A phenylalanine on a loop, with valine, leucine and methionine close by in the sequence, is the landmark of this site on an MmgE/PrpD family protein from an unclassified Mesorhizobium. Helices supply the rest of the surface, and the binder is a nanobody. All structures and outcomes here are computed predictions, not laboratory measurements.

Target sequence: MIKYHPVRLNELIDHYMETRSPHRSPVSVAAATRAILTVMPDCAVESPQLSNMIARSAVKHGHAVSFDLMTA

Starting nanobody: EVQLVESGGGLVQPGGSLTLSCAASGFTVSDYIMAWYRQAPGKKRELVAFILIDGFRRYMDSVKGRFTISRDNAKNSVYLQMNSLRAEDTAVYYCAAYPGYGRRNSWGQGTLVTVSS

Folding the sequences together gives this model.
Amino acid sequence: MIKYHPVRLNELIDHYMETRSPHRSPVSVAAATRAILTVMPDCAVESPQLSNMIARSAVKHGHAVSFDLMTA
Amino acid sequence: EVQLVESGGGLVQPGGSLTLSCAASGFTVSDYIMAWYRQAPGKKRELVAFILIDGFRRYMDSVKGRFTISRDNAKNSVYLQMNSLRAEDTAVYYCAAYPGYGRRNSWGQGTLVTVSS
């Protein structure tokens, strides 16, 4: 099992963004987070910082961003 | 208790400017992704601009170069500077805080911006 750490988390997020079409629909931060956590289940956590990393990568790759809501 | 209170809306002529303010209480604005949304009558609420925790900013294409989002941590507030206003900018503007995956956004009550001759 490959051990995950911050550098590899950024690479995983960037790869997620590279495989998506930038001109079709906004990247959902919630959906991207779920996909990342499926691949890296021992990732440090659902935090504003993870959402920040995801949103920044989406912007870097030219994607529109959606901050989808989940009701408690 | 988390609250967001928008202010600064009003009636302005095309080409004019407004500064919207969003005062936050119950949390620290620099700890969250903060955003402005707008909703025109009969339309969906749409993301206008956001500022990331590290200060990186992004804008929808139709407002880029005209609107600027900013954050003042000392006042625990977020601002939207709107320049070169157009009729299509007419909407209720909402401030939002995004707390992360699995938690609901916090919203203000909104402030109306009307751009009309």
């Amino acid at each position: 099992m490959i051990k995950y750490h911050p550098v590899r988390l950024n690479e995983l997020i960037d790869h997620y963004m590279e495989t998506r079409s930038p001109h079709r629909s906004p990247v959902s931060v919630a959906a991207a987070t779920r996909a990342i956590l499926t691949v890296m289940p021992d990732c440090a956590v659902e935090s504003p910082q993870l959402s920040n990393m995801i949103a920044r990568s989406a912007v870097k790759h030219g994607h529109a961003v959606s901050f989808d809501l989940m009701t408690a | 208790e988390v609250q967001l209170v928008e202010s600064g809306g009003g009636l302005v002529q095309p080409g004019g400017s407004l500064t919207l303010s969003c005062a936050a209480s119950g949390f620290t604005v620099s700890d969250y992704i903060m955003a402005w949304y707008r909703q025109a009558p009969g339309k969906k609420r749409e993301l206008v601009a956001f500022i990331l925790i590290d200060g990186f900013r992004r804008y929808m294409d139709s407002v880029k170069g005209r609107f600027t989002i900013s954050r003042d941590n000392a006042k625990n507030s977020v601002y939207l500077q709107m320049n070169s206003l157009r009729a299509e900018d007419t909407a209720v503007y909402y401030c939002a805080a995004y707390p992360g995956y699995g938690r609901r956004n916090s919203w203000g009550q909104g402030t109306l911006v009307t751009v009309s001759s």

Numbering runs sequentially along each chain, not by an antibody scheme. At the start, binder I33, L47, F50 and Y98 surround that phenylalanine, target F67, while CDR2 lies along the target helix bearing N52, R56 and V59. Each variant is made from the running best and compared with it.

Problem: What does Y98F+R104F do in CDR3?

Solution: Predicted binding is essentially unchanged, so neither mutation is kept. Binder Y98 rests against target V29, S51 and F67, whereas F98, lacking the hydroxyl, meets F67 and L69. Position 104 only grazes the target either way. Binder P99 picks up target S47 and P48 as binder Y101 loses target T33, so gains may offset losses.

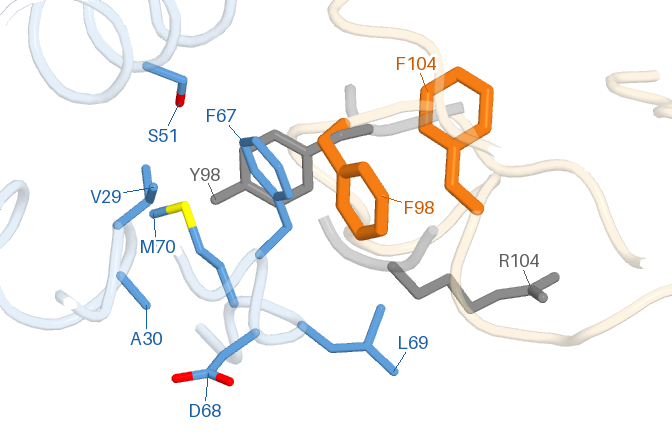
Y98F+R104F, with old side chains in gray, new ones in orange and target residues, including V29, S51, F67 and L69, in blue. Throughout, dashed lines are the polar contacts of just the one model drawn; the discussion ignores those that don't recur across predictions.

Problem: Does removing a CDR3 charge with R103T matter?

Solution: The variant is level by the score and is set aside. The arginine has no stable contact, and threonine only brushes target M70. Binder R104 also settles against M70, to no evident benefit.

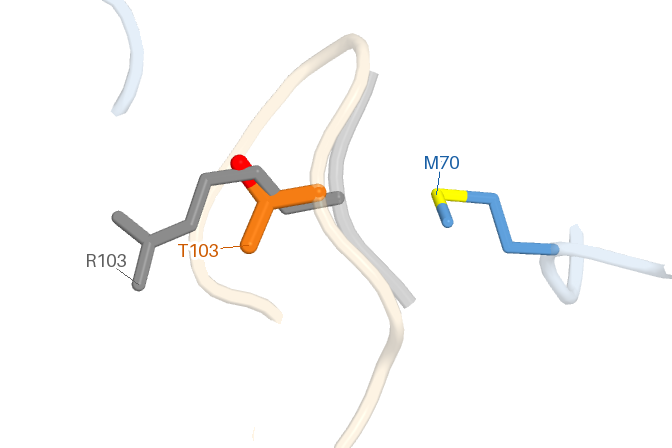
R103T beside target M70.

Problem: How does R58K, an exchange of positive residues in CDR2, fare?

Solution: It is a comparable predicted binder, and R58 stays. Arginine lies against target V59 and hydrogen-bonds to the backbone of target H63, while lysine merely skims V59. That hydrogen bond appears dispensable.

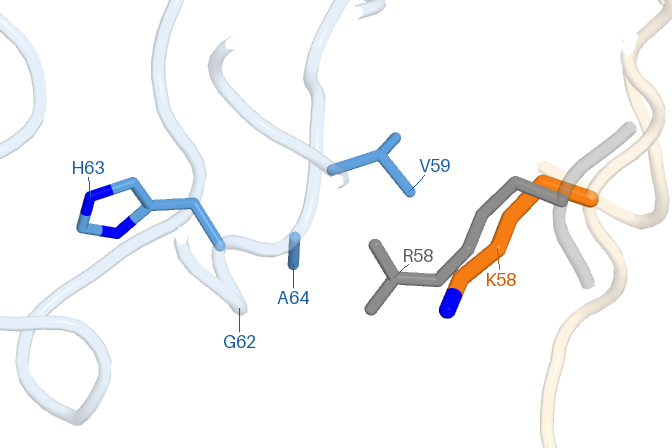
R58K near target V59 and H63.

Problem: What follows from D54L+F56Y in CDR2?

Solution: Predicted binding is sharply reduced, and the pair is dropped. Beforehand, binder D54 makes a hydrogen bond to target N52 and a salt bridge to target R56, and binder F56 touches target V59. The variant cannot be placed reliably on the target. Leucine can make neither polar bond, a plausible cause, but this variant does not separate the two mutations.

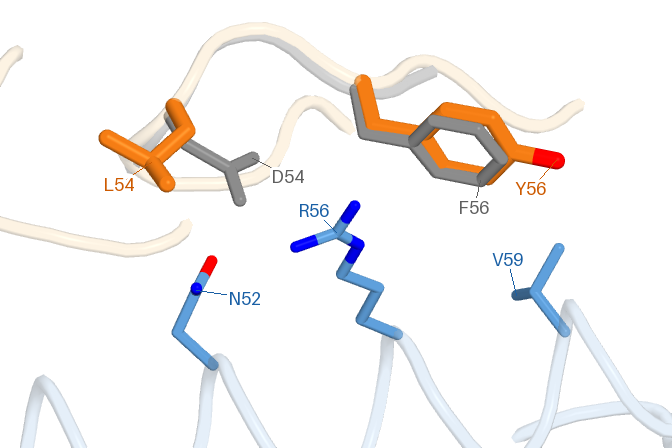
D54L+F56Y with target N52, R56 and V59.

Problem: What if Y101E puts an acid in CDR3?

Solution: Expected affinity hardly moves, and the running best stands. Tyrosine's contacts with target A30, T33 and R34 give way to a faint touch on S47, while binder N105 and W107 reach target M70. Either the ring contributes little or the new contacts compensate.

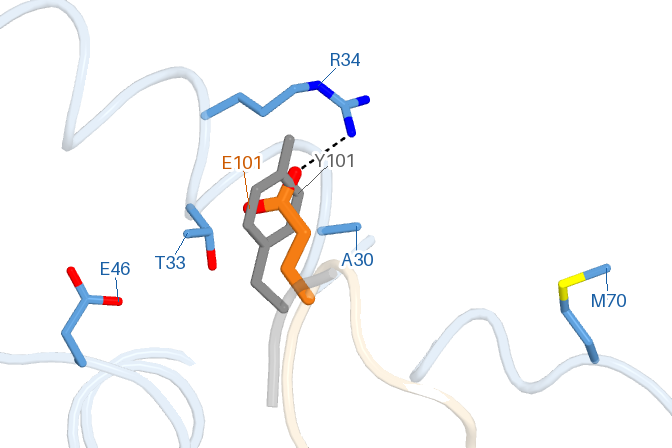
Y101E with target A30, T33, R34 and M70.

Problem: What happens when Y98G removes a CDR3 side chain?

Solution: The result is a far poorer predicted binder and is discarded. Glycine has nothing to replace the ring lying against target V29, S51 and F67, and no dependable binding arrangement emerges. Lost hydrophobic packing and a floppier loop could both contribute.

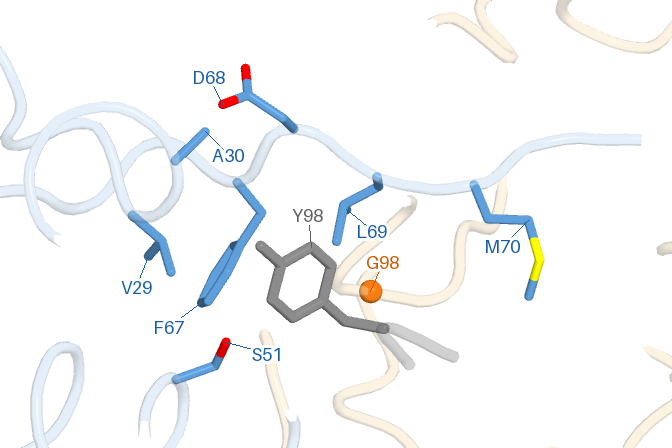
Y98G with target V29, S51 and F67.

Problem: How does F56I, from aromatic to branched, affect CDR2?

Solution: It is predicted to stabilize the complex and becomes the running best. Binder position 56 switches its contact from target V59 to target R56. The smaller isoleucine may fit better along that arginine's hydrocarbon stem, beside the salt bridge from binder D54.

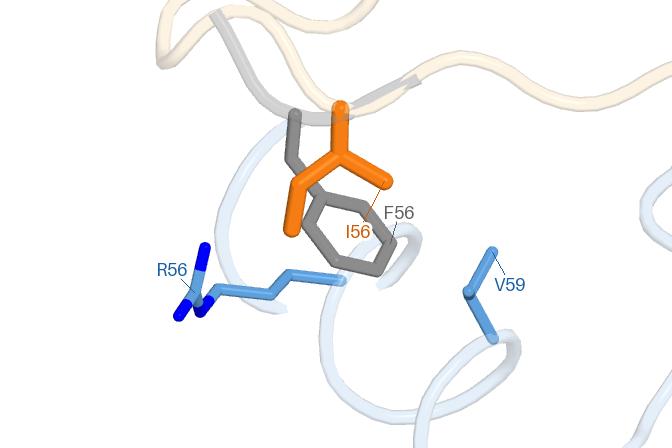
F56I beside target R56 and V59.

Problem: Does lengthening the CDR2 acid with D54E make a difference?

Solution: Predicted binding is about the same, so D54 remains. Glutamate preserves the salt bridge to target R56 and adds a hydrogen bond to target N52, which aspartate lacks in this background. Meanwhile, binder I33 loses target S51 and binder I53 loses target P48. Either acid seems to serve.

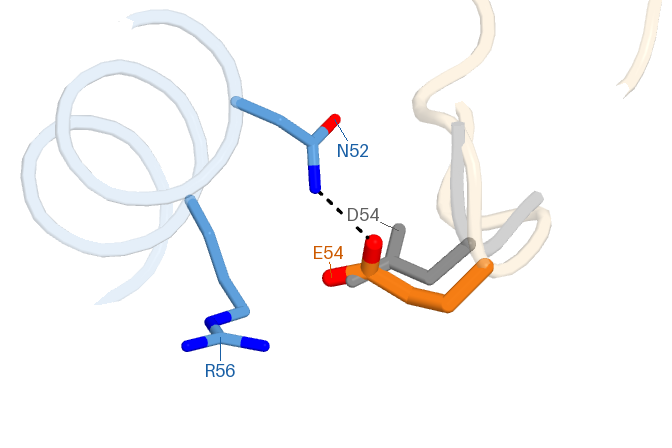
D54E with target N52 and R56.

Problem: What does D54L do by itself?

Solution: It is expected to reduce affinity greatly and is rejected. The salt bridge to target R56 disappears, leaving a leucine in glancing contact with target N52. Since glutamate is tolerated, negative charge is probably what this position needs. Its loss could also account for the D54L+F56Y result.

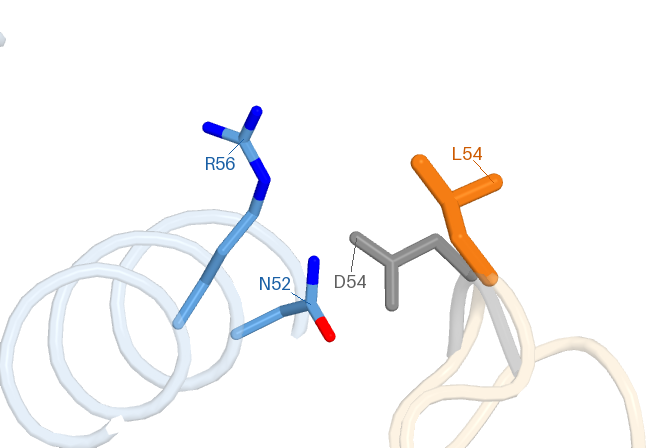
D54L with target N52 and R56.

Problem: What comes of changing CDR2 and CDR3 together with I53Q+G100S?

Solution: Predicted binding is improved, and both mutations enter the running best. Binder Q53 retains the packing and backbone hydrogen bond with target N52 but loses target P48. Position 100 trades light contact with target S47, P48 and S51 for light contact with M70. Binder P99 now sits against target S47 and P48, and binder Y101 leaves target T33. A repositioned CDR3 may help, though neither mutation can be credited alone.

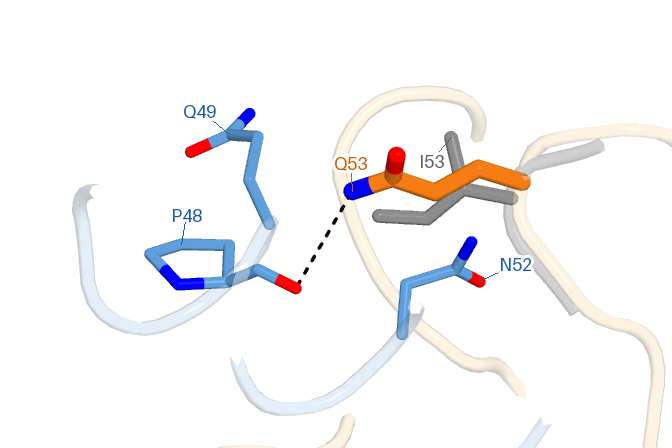
I53Q with target P48, Q49 and N52.

Problem: How does CDR3 respond to R104H?

Solution: The score shows no real difference, and R104 is retained. Arginine only grazes target M70, and histidine finds no lasting partner, as might be expected at the edge of an interface.

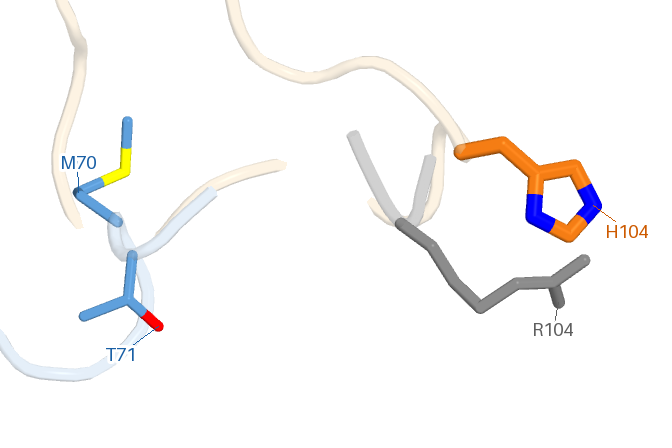
R104H near target M70 and T71.

Problem: What about a large aromatic residue in CDR2, through R58W?

Solution: This is a poorer predicted binder and goes no further. Both side chains contact target V59, but over in CDR3, binder Y98 loses the hydrogen bond it makes to the target A30 backbone in the running best. Given that lysine is tolerated, tryptophan's rigid bulk may shift the nanobody, or the positive charge may be missed.

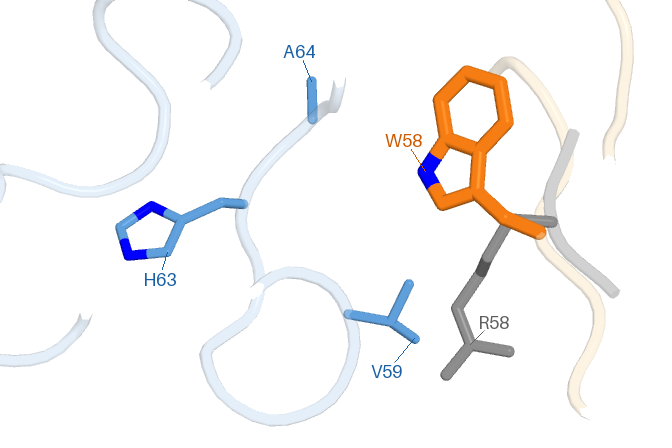
R58W near target V59 and H63.

Problem: What is the effect of an aliphatic residue in CDR3, with Y98I?

Solution: Predicted binding holds steady, and tyrosine stays. Isoleucine gives up target V29, S51 and the A30 hydrogen bond, but keeps F67 and adds L69, while binder P99 takes up target S51. Alongside the phenylalanine and glycine variants, this suggests that hydrophobic bulk against target F67 matters more than the ring or its hydroxyl.

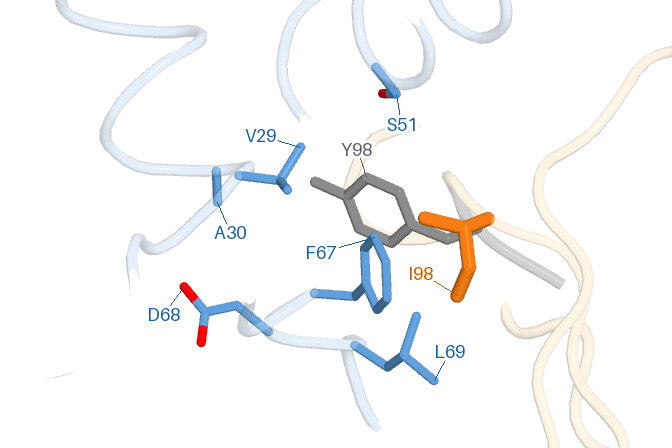
Y98I with target V29, S51, F67 and L69.

Problem: Where does Y32F+R104I, in CDR1 and CDR3, leave the design?

Solution: It is inferior by the score and is not adopted. Binder F32 rests on target P48 just as tyrosine does, and I104 loses only a marginal contact with target M70. The contacts do not explain the decline, and either mutation could be responsible.

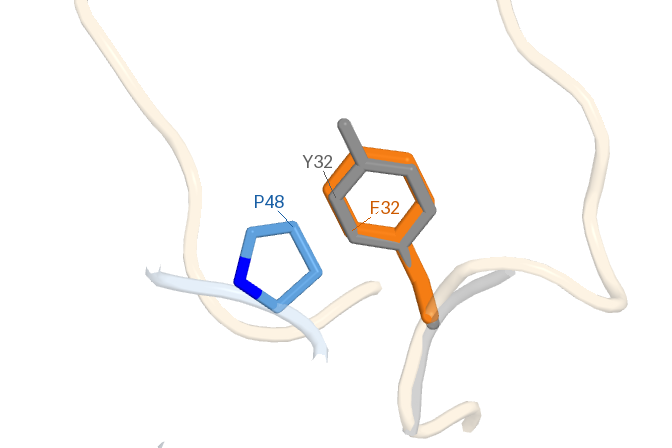
Y32F beside target P48.

Problem: What does replacing a CDR1 acid through D31I do?

Solution: Expected affinity is much the same, so D31 is kept. Aspartate lightly touches target P48 and Q49. With isoleucine, a backbone hydrogen bond forms to target N52, and binder W107 reaches target T71. Extra contacts in a model need not improve the prediction.

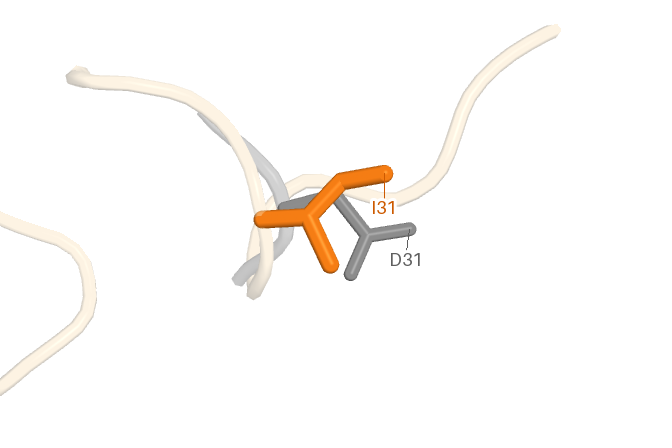
D31I, with no target residue close enough to be drawn.

Problem: How does a proline in CDR3, Y101P, play out?

Solution: It is expected to enhance affinity and joins the running best. Binder Y101 has no steady target contact by this stage, and neither does proline, so contacts offer no explanation. Proline restricts the backbone and might hold CDR3 in a suitable shape.

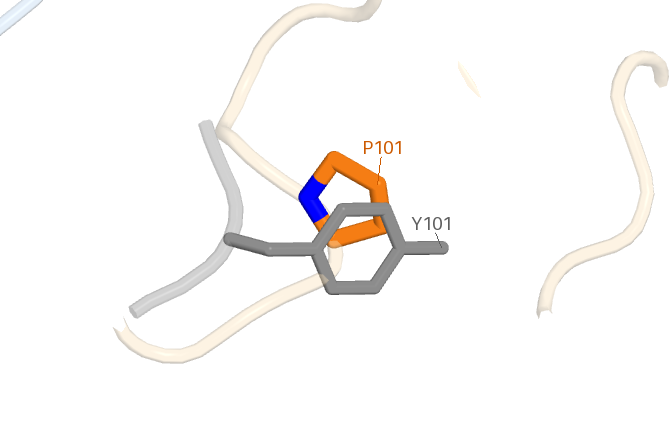
Y101P, with no target residue near enough to show.

Problem: What happens with two tyrosines in CDR2, F50Y+I56Y?

Solution: The pair is predicted to destabilize the complex severely and is left behind. In the running best, binder F50 nestles among target V59, V65 and F67, and binder I56 lies against target R56. The variant has no trustworthy modelled position. A hydroxyl may be costly in that hydrophobic patch, a ring may fit poorly at binder position 56, or both.

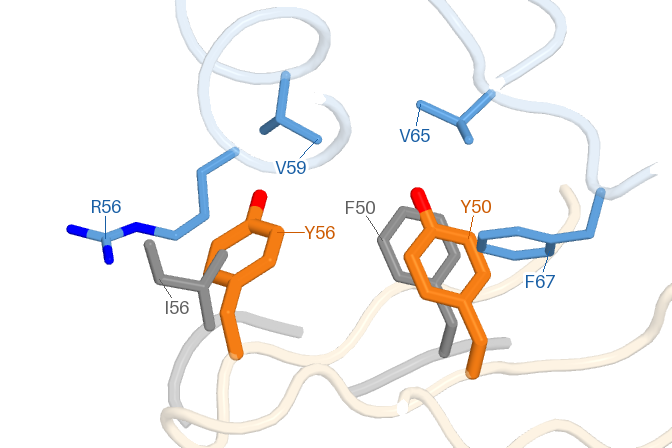
F50Y+I56Y with target R56, V59, V65 and F67.

Problem: And if F50I+Y98N replaces rings in CDR2 and CDR3?

Solution: The variant is far inferior by the score, so both rings stay. Binder F50 covers target V59, V65 and F67, and binder Y98 covers target V29, S51, F67 and L69. After the mutations, the nanobody's placement is uncertain. Smaller side chains, one of them polar, probably leave target F67 poorly enclosed, though each mutation's share is unknown.

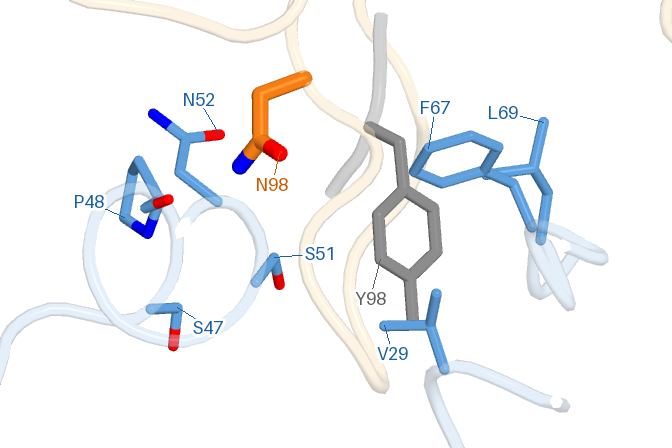
Y98N with target V29, S51, F67 and L69.

Problem: What does Q53I, a return to the starting CDR2 residue, do in this background?

Solution: It gives a better predicted binder and becomes the running best. Both residues lie against target N52 and make the backbone hydrogen bond to it, so contacts do not account for the gain. The result hints that G100S drove the earlier paired improvement, although Y101P has since changed the background.

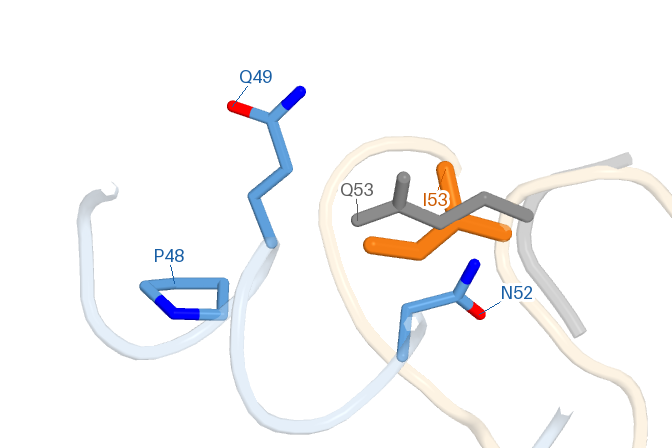
Q53I with target P48, Q49 and N52.

The overall best design carries F56I+G100S+Y101P. It is a far better predicted binder than the start, and its interface is modelled with confidence.

Final sequence: EVQLVESGGGLVQPGGSLTLSCAASGFTVSDYIMAWYRQAPGKKRELVAFILIDGIRRYMDSVKGRFTISRDNAKNSVYLQMNSLRAEDTAVYYCAAYPSPGRRNSWGQGTLVTVSS

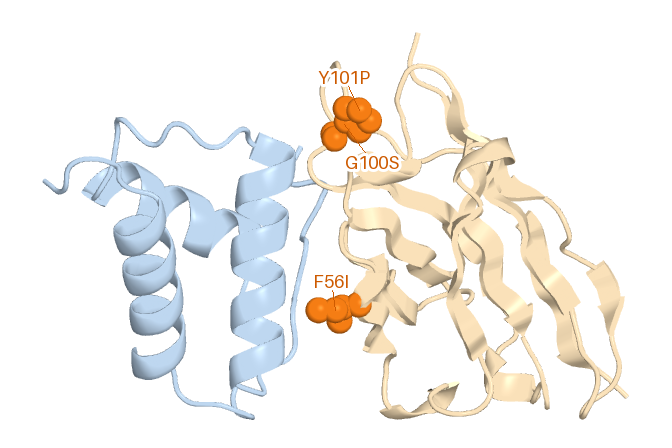
The whole final complex, with the target in pale blue, the binder in pale orange and side chains that differ from the start as orange spheres.

The predictions favor hydrophobic cover for the target's F67 loop. Binder I33, L47, F50 and Y98 enclose F67, while framework Y37 and W107 meet target L69. Binder position 98 appears to need a sizeable hydrophobic side chain, aromatic or branched. Phenylalanine is the safest choice at 50, although its replacements appear only in paired mutations.

Along the target helix, the predictions favor an acid at binder position 54 and isoleucine at 56, both engaging target R56. They prefer isoleucine to glutamine at 53 against target N52, and accept arginine or lysine at 58 near target V59. Binder Y32 and P99 cover target P48, and serine and proline at 100 and 101 may help through loop shape. Single mutations at binder positions 31, 103 and 104 make little difference.

The changes predicted to be most costly are losing the acid at binder position 54, stripping 98 to glycine, and the pairs F50Y+I56Y and F50I+Y98N. Tryptophan at 58 and Y32F+R104I cost less but are also best avoided.